# Reshaping a nanobody against a Nocardia SRPBCC protein

A threonine on an exposed strand, offering hydrogen bonds to a binder's backbone, was the landmark of this site on an SRPBCC family protein from Nocardia.

Target sequence: MIENIHERTISAPAAQVGELIDKVAVPGNSLWPSPAWPPLELDGPLAAGAAGGHGSVPYTCTAYRPGEFVEFTFAPGFMLDGTHVFEVIDKGAVSSLRHVIRAETRGLSGLLGWHLAVRPLHDALLEELLDNAETAVGTPPEPYRRPVRAQFLYWVSLRLGLD

Starting nanobody: EVQLVESGGGLVQPGGSLTLSCAASGFTFSKYVMAWYRQAPGKKRELVAGVTLVGNTNYMDSVKGRFTISRDNAKNSVYLQMNSLRAEDTAVYYCAAIKALRTGDPDIYWGQGTLVTVSS

A model of the two together, with the target as the first chain:
Amino acid sequence: MIENIHERTISAPAAQVGELIDKVAVPGNSLWPSPAWPPLELDGPLAAGAAGGHGSVPYTCTAYRPGEFVEFTFAPGFMLDGTHVFEVIDKGAVSSLRHVIRAETRGLSGLLGWHLAVRPLHDALLEELLDNAETAVGTPPEPYRRPVRAQFLYWVSLRLGLD
Amino acid sequence: EVQLVESGGGLVQPGGSLTLSCAASGFTFSKYVMAWYRQAPGKKRELVAGVTLVGNTNYMDSVKGRFTISRDNAKNSVYLQMNSLRAEDTAVYYCAAIKALRTGDPDIYWGQGTLVTVSS
Repeated sequence: MIENIHERTISAPAAQVGELIDKVAVPGNSLWPSPAWPPLELDGPLAAGAAGGHGSVPYTCTAYRPGEFVEFTFAPGFMLDGTHVFEVIDKGAVSSLRHVIRAETRGLSGLLGWHLAVRPLHDALLEELLDNAETAVGTPPEPYRRPVRAQFLYWVSLRLGLD
Repeated sequence: EVQLVESGGGLVQPGGSLTLSCAASGFTFSKYVMAWYRQAPGKKRELVAGVTLVGNTNYMDSVKGRFTISRDNAKNSVYLQMNSLRAEDTAVYYCAAIKALRTGDPDIYWGQGTLVTVSS
């Protein structure tokens, strides 16, 4: 079982941050870090049953509470068997935006693929997403700096056209 | 030393108005979310209104349309204009300065509070 958590306190009320996650799959949204990363695309509006993913990572929305919570379940046969979740946590005049992966890896190749390639790229994507959340509410942070390994893997993925 | 000094509380009749003020010192005021909280006897402290670094405001439902929060970064001050006051608005009102941290709970600094009593 892997559990990967990214969280940031955002200097805005939960309702404002909730609007960002509601639009995460809308082209041109301010949260998902495009065009540097493949966009999150779904076959319909964000709702339970909407299927899609980003890049070569396929999933379906399996629960949605507008402004609060989005759960995606990885497609059958993907190297991760489980979910990833966006959650807005109300902390009064400020809020927290959290993303959590809870999944099993498929075999040894899934375990190695996660630790060697997928996790470094995922960590970079999510920290950049959280920077975008802070920027969207008018409080841009010091930008996340990718570790050298994550930058190298990113460059390789672009050159190989990995989907 | 961080200081938040509230003023403007008092006794007022239902339907009346008050303006609360909070003067801040000891920190970079423009980098904090400012808020008013209130606590009635026997109740938990609750958020009344907040104003972000960029001037976006939020209000609890029961005060929306009656209360207005504002900030003046040049005077290091935050204000709460309270109109159409009701008996249920009776509470000690606290100024709060909130700095979001990259992770974990935000840092919150509190004033000592100012009493507002709404009674005929």

Residues are numbered sequentially along each chain, not by an antibody scheme. All structures and binding changes here were predicted by computer, not measured.

That threonine, target T9, lay against the nanobody's third binding loop, CDR3. Binder V33, L47, I98 and P106 gathered around the target's K91–V94 loop, while CDR2 met target P13, G138 and T139.

## 1. N56S, N58E, R102P

The mutant carrying N56S, N58E and R102P ranked far worse than the start, which remained the current lead. No reliable complex emerged. In CDR2, N56 had grazed target Q16 and N58 had rested on P13. In CDR3, R102 had formed a salt bridge with target D131 and a backbone hydrogen bond with T9, despite lying against the like-charged R8. Proline lacks both the charge and a backbone NH, a plausible but unisolated cause.

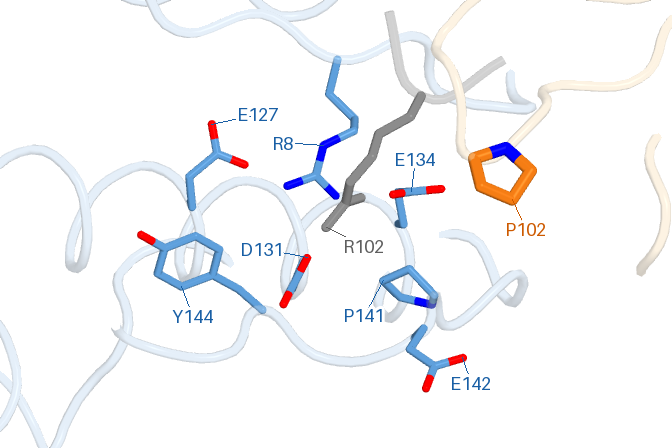
R102P overlaid on the earlier pose near target R8 and D131, with the old side chain gray, the new one orange and target residues blue. In every panel, a dashed line is a polar contact in that particular model; the discussion ignores those that don't recur across predictions.

## 2. V54D, N58S, T103V

Together, V54D, N58S and T103V had a strongly negative predicted effect, and the binder's placement became uncertain. Binder V54 had leaned on target G138 and N58 on P13, while T103 had skimmed E7 and T9. Aspartate against a glycine may have shed water without gaining a charged partner.

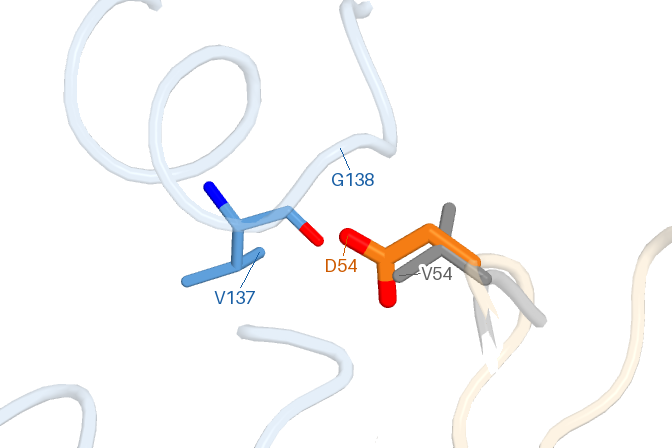
V54D beside target V137 and G138.

## 3. V33A, N56S

With V33A and N56S, the nanobody was predicted to bind much worse and found no convincing position. V33, in CDR1, had nestled among target S11, A93 and V94. Alanine probably underfilled that space, although the swap beside target Q16 could also have mattered.

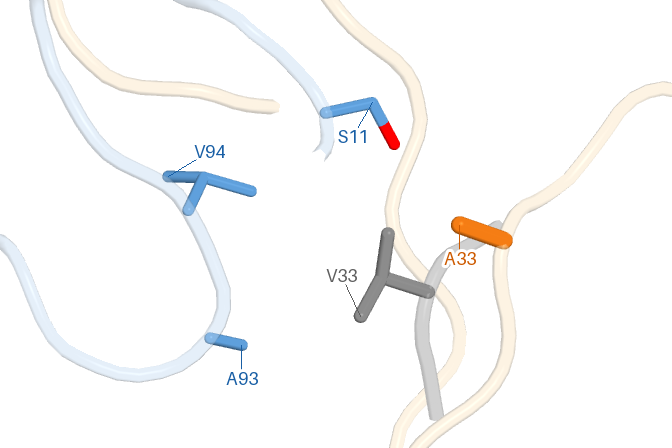
V33A among target S11, A93 and V94.

## 4. L53I, N56S, T103D

The swaps L53I, N56S and T103D were expected to reduce affinity sharply. Binder L53 had pressed against target T139, whereas the other two residues had made only glancing contacts. Isoleucine branches closer to the backbone and might have fitted poorly, but there was no dependable structure to confirm this.

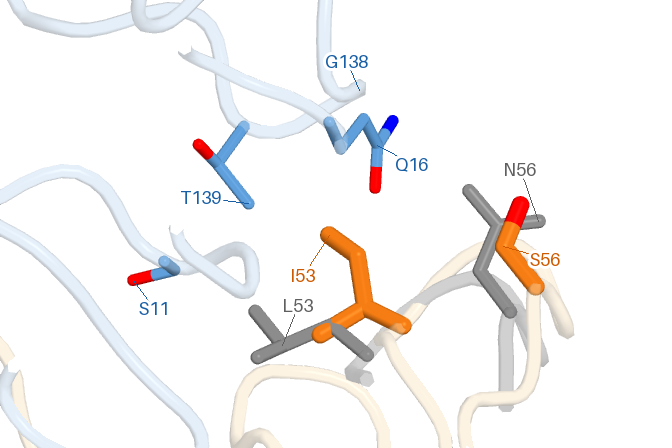
L53I and N56S near target Q16, G138 and T139.

## 5. V33L, T103L

Pairing V33L with T103L ranked far worse, leaving no trustworthy binding mode. Leucine may have crowded target S11, A93 and V94, where valine had fitted. Both smaller and larger residues at binder position 33 had now fared badly, suggesting a size preference, though each came with another swap.

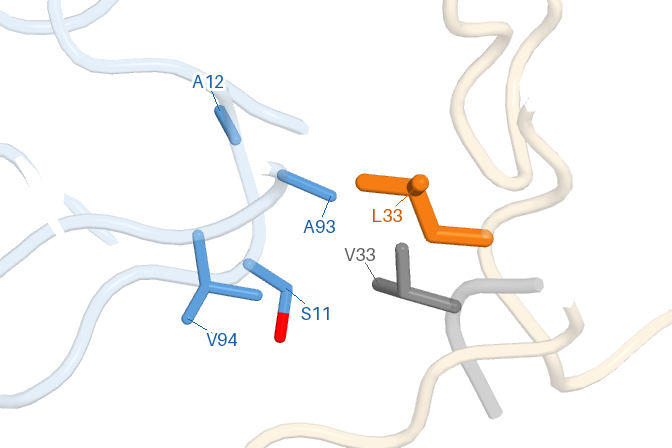
V33L with target S11, A12, A93 and V94.

## 6. I98V, T103D, G104A

The CDR3 swaps I98V, T103D and G104A had a positive predicted effect, and this mutant became the current lead. Binder I98 had touched target V94; the shorter valine met both A93 and V94, perhaps letting the nonpolar surfaces settle closer. D103 had no lasting contact, and A104 merely brushed target T9, where glycine had made a backbone hydrogen bond. Valine offered the most visible gain, but the credit belonged to the trio.

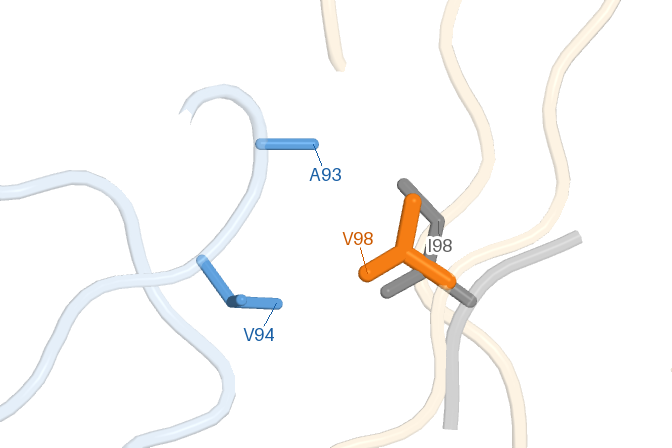
I98V next to target A93 and V94.

## 7. T52V, L53Q, N56S

Adding T52V, L53Q and N56S in CDR2 gave a mutant predicted to bind far worse than the current lead. It could not be placed with confidence. Binder T52 had lightly touched target S11, A12 and P13, and valine removed its hydroxyl. Glutamine put a polar amide where leucine had covered target T139. Either could have hurt, as could N56S, which had appeared only in heavy losses.

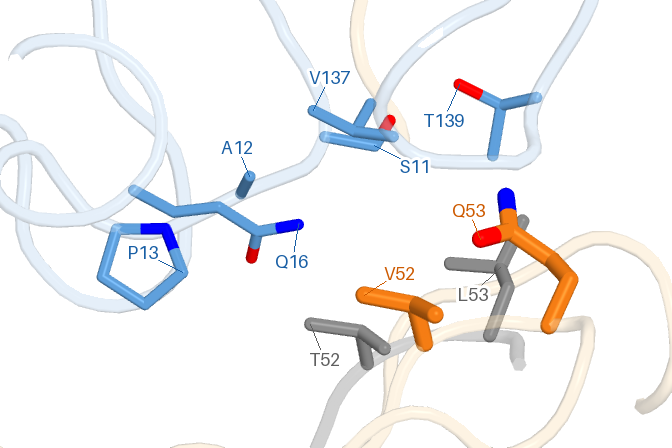
T52V and L53Q near target S11, P13 and T139.

## 8. V54H, A104N

The predicted effect of V54H with A104N was strongly negative, with no credible complex. Binder V54 had sat against target G138, and A104 just within reach of T9. Both replacements were larger and more polar, and possibly hard to accommodate there.

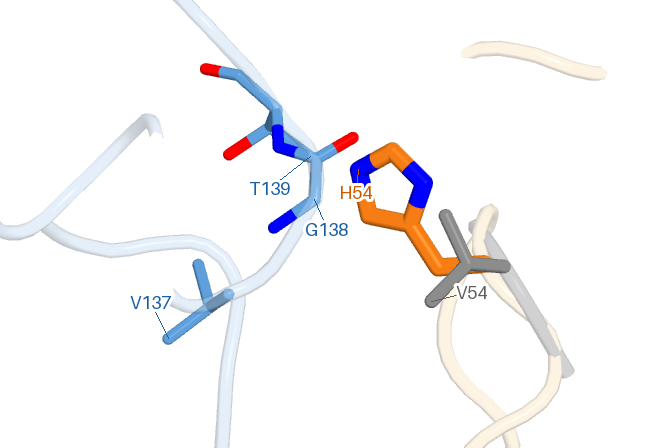
V54H overlaid on the earlier pose beside target V137, G138 and T139.

## 9. N58F, A100S, R102E

A mutant combining N58F, A100S and R102E ranked far worse, and its docking was unresolved. Reversing the charge at binder position 102 would turn attraction to target D131 into repulsion, although it might suit R8. The other swaps altered residues resting on target P13 and T9, so charge was only one possible explanation.

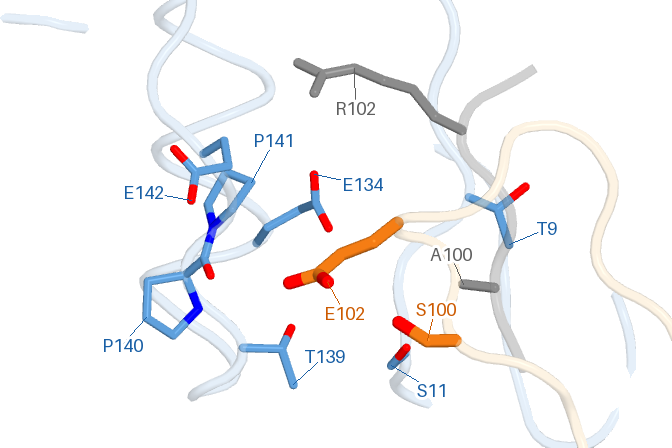
R102E and A100S overlaid on the earlier pose near target T9, S11, E134 and E142.

## 10. L101G, I108T

L101G and I108T were expected to enhance affinity, and both joined the current lead. Binder L101 had by now only grazed target T9, whereas glycine made a backbone-to-backbone hydrogen bond with it. Glycine's flexibility may have helped CDR3 align with the strand. Position 108 had no steady contact before or after, so its share was unclear.

Elsewhere, binder R102 gained a hydrogen bond to the backbone of target E142, and A104 settled onto T9. In exchange, binder D105 lost its salt bridge with target K91, V54 left G138, and P106 left V94.

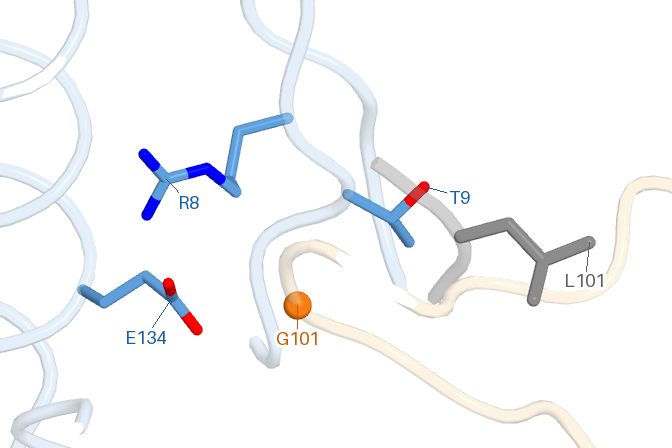
L101G near target R8, T9 and E134, with the old binder overlaid on the new pose.

## 11. V54L, G101L, A104N

Introducing V54L, G101L and A104N made predicted binding much worse, and no clear arrangement survived. Restoring leucine removed the glycine that had bonded to target T9. The other swaps enlarged residues already snug against target T139 and T9, so crowding may have contributed.

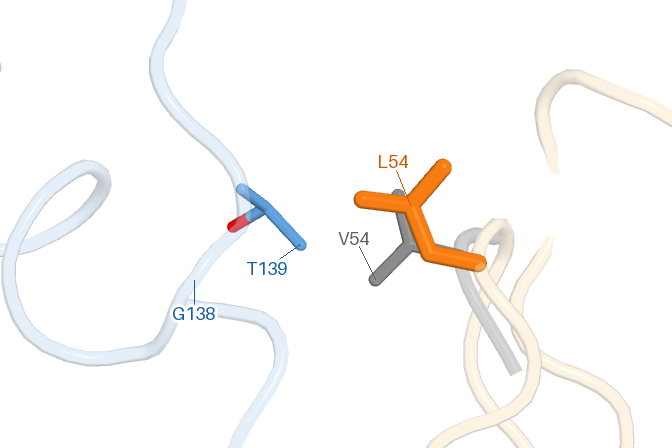
V54L overlaid on the earlier pose beside target G138 and T139.

## 12. V33A, V54L

V33A plus V54L ranked far worse. Binder A33 lost target A93 and scarcely reached S11 and V94, supporting the idea that alanine was too small. L54 touched target G138 as well as T139, but that broader contact did not rescue the pair.

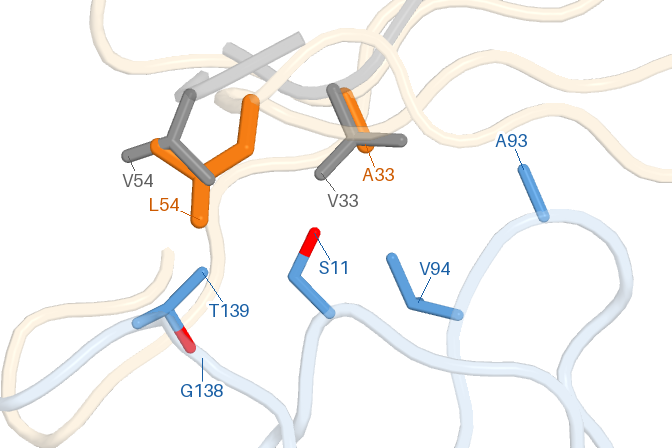
V33A and V54L with target S11, A93, V94, G138 and T139.

## 13. K31N, P106Y, D107Y

The mutant with K31N, P106Y and D107Y was predicted to bind better and became the current lead. Binder P106 had lacked a stable contact, but tyrosine lay against target K91 and V94. An aromatic ring suits both lysine's hydrocarbon stem and valine's methyl groups, which may explain the gain. Positions 31 and 107 had no persistent contacts either way, though indirect effects remained possible.

The binder also shifted. Its backbone bond with target T9 passed from G101 to D103, A104 reached E7, and V54 regained G138. Binder A100 left target S11, and R102 moved away from the like-charged R8.

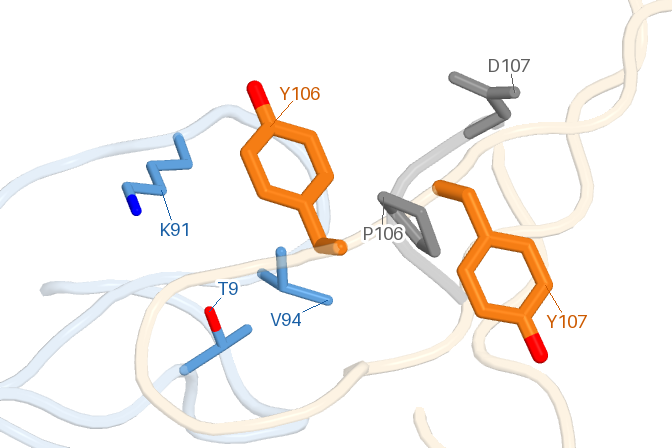
P106Y and D107Y near target T9, K91 and V94, with the old binder overlaid on the new pose.

## 14. N56D, D103R, Y106F

For N56D, D103R and Y106F, the predicted effect was negative. Binder N56 had hydrogen-bonded to target Q16, while aspartate, which lacks the amide donor, only brushed it. R103 kept the backbone bond with target T9, and F106 still covered K91 and V94. The lost bond was the clearest suspect, although the charge reversal or missing hydroxyl could have contributed.

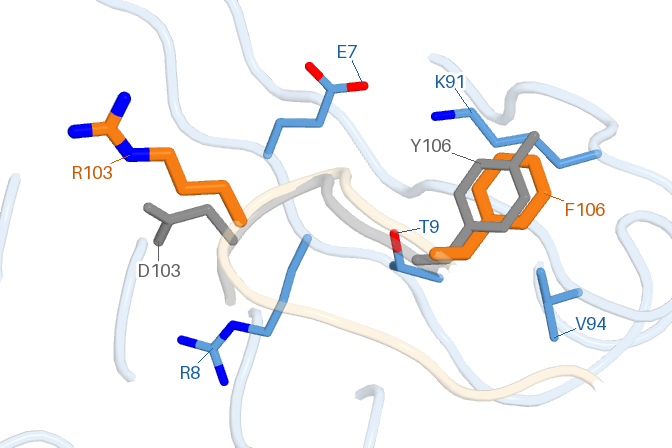
Y106F and D103R with target E7, R8, T9, K91 and V94.

## 15. V54L, N56G, Y106G

V54L, N56G and Y106G were expected to reduce affinity greatly, so the current lead stood. The glycines gave up the hydrogen bond to target Q16 and the packing against K91 and V94, while L54 only skimmed G138, T139 and P140. The binder shifted, parting L53 from target T139 and A104 from E7. The T9 bond returned from D103 to G101, and R102 again approached target R8. Losing side chains on separate loops probably loosened the whole fit.

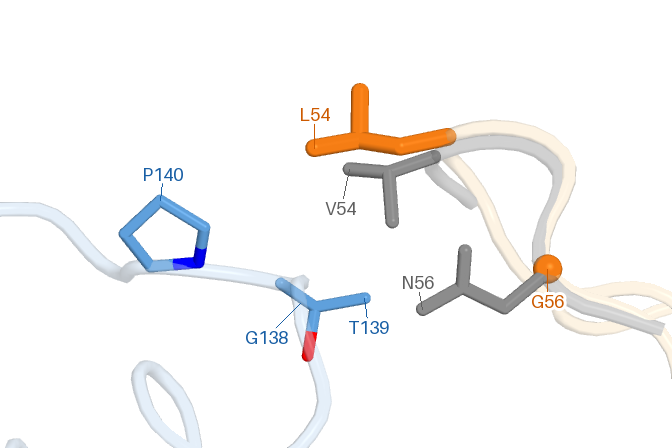
V54L and N56G with target G138, T139 and P140, the old binder overlaid on the new pose.

## What this target wants

The best design was mutant 13, which ranked far better than the start and had a confidently predicted interface. It carried K31N, I98V, L101G, T103D, G104A, P106Y, D107Y and I108T.

Final nanobody: EVQLVESGGGLVQPGGSLTLSCAASGFTFSNYVMAWYRQAPGKKRELVAGVTLVGNTNYMDSVKGRFTISRDNAKNSVYLQMNSLRAEDTAVYYCAAVKAGRDADYYTYWGQGTLVTVSS

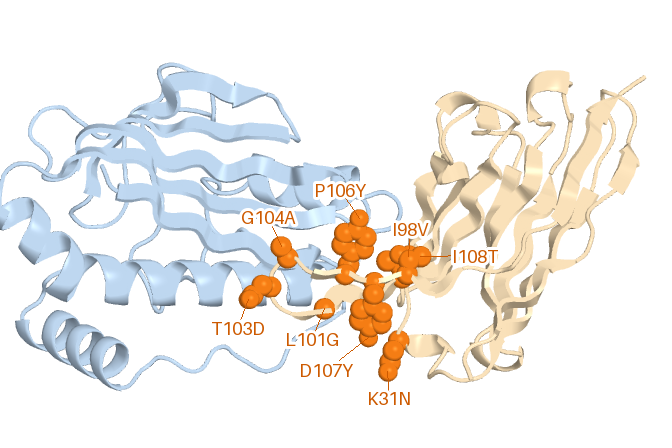
The whole final complex, with the target pale blue, the binder pale orange and side chains that differ from the start as orange spheres.

The predictions favored a CDR3 whose backbone hydrogen-bonded to target T9, finally through positions 103–105, with small residues at 100, 101 and 104. Around the target's K91–V94 loop, they favored fitted nonpolar packing from binder valines 33 and 98, framework L47 and a tyrosine at 106, with framework Y37 bonding to the backbone of target A93. In CDR2, they favored keeping L53 and V54 against target T139 and G138, and asparagines 56 and 58 at Q16 and P13.

The changes to avoid were resizing binder V33, adding bulk or charge at 54, replacing the amide at 56 and stripping the ring from 106. Proline or glutamate at 102 also accompanied large predicted losses, although R102 was not among the final contacts. Because every mutant combined swaps, each of these preferences remained an inference.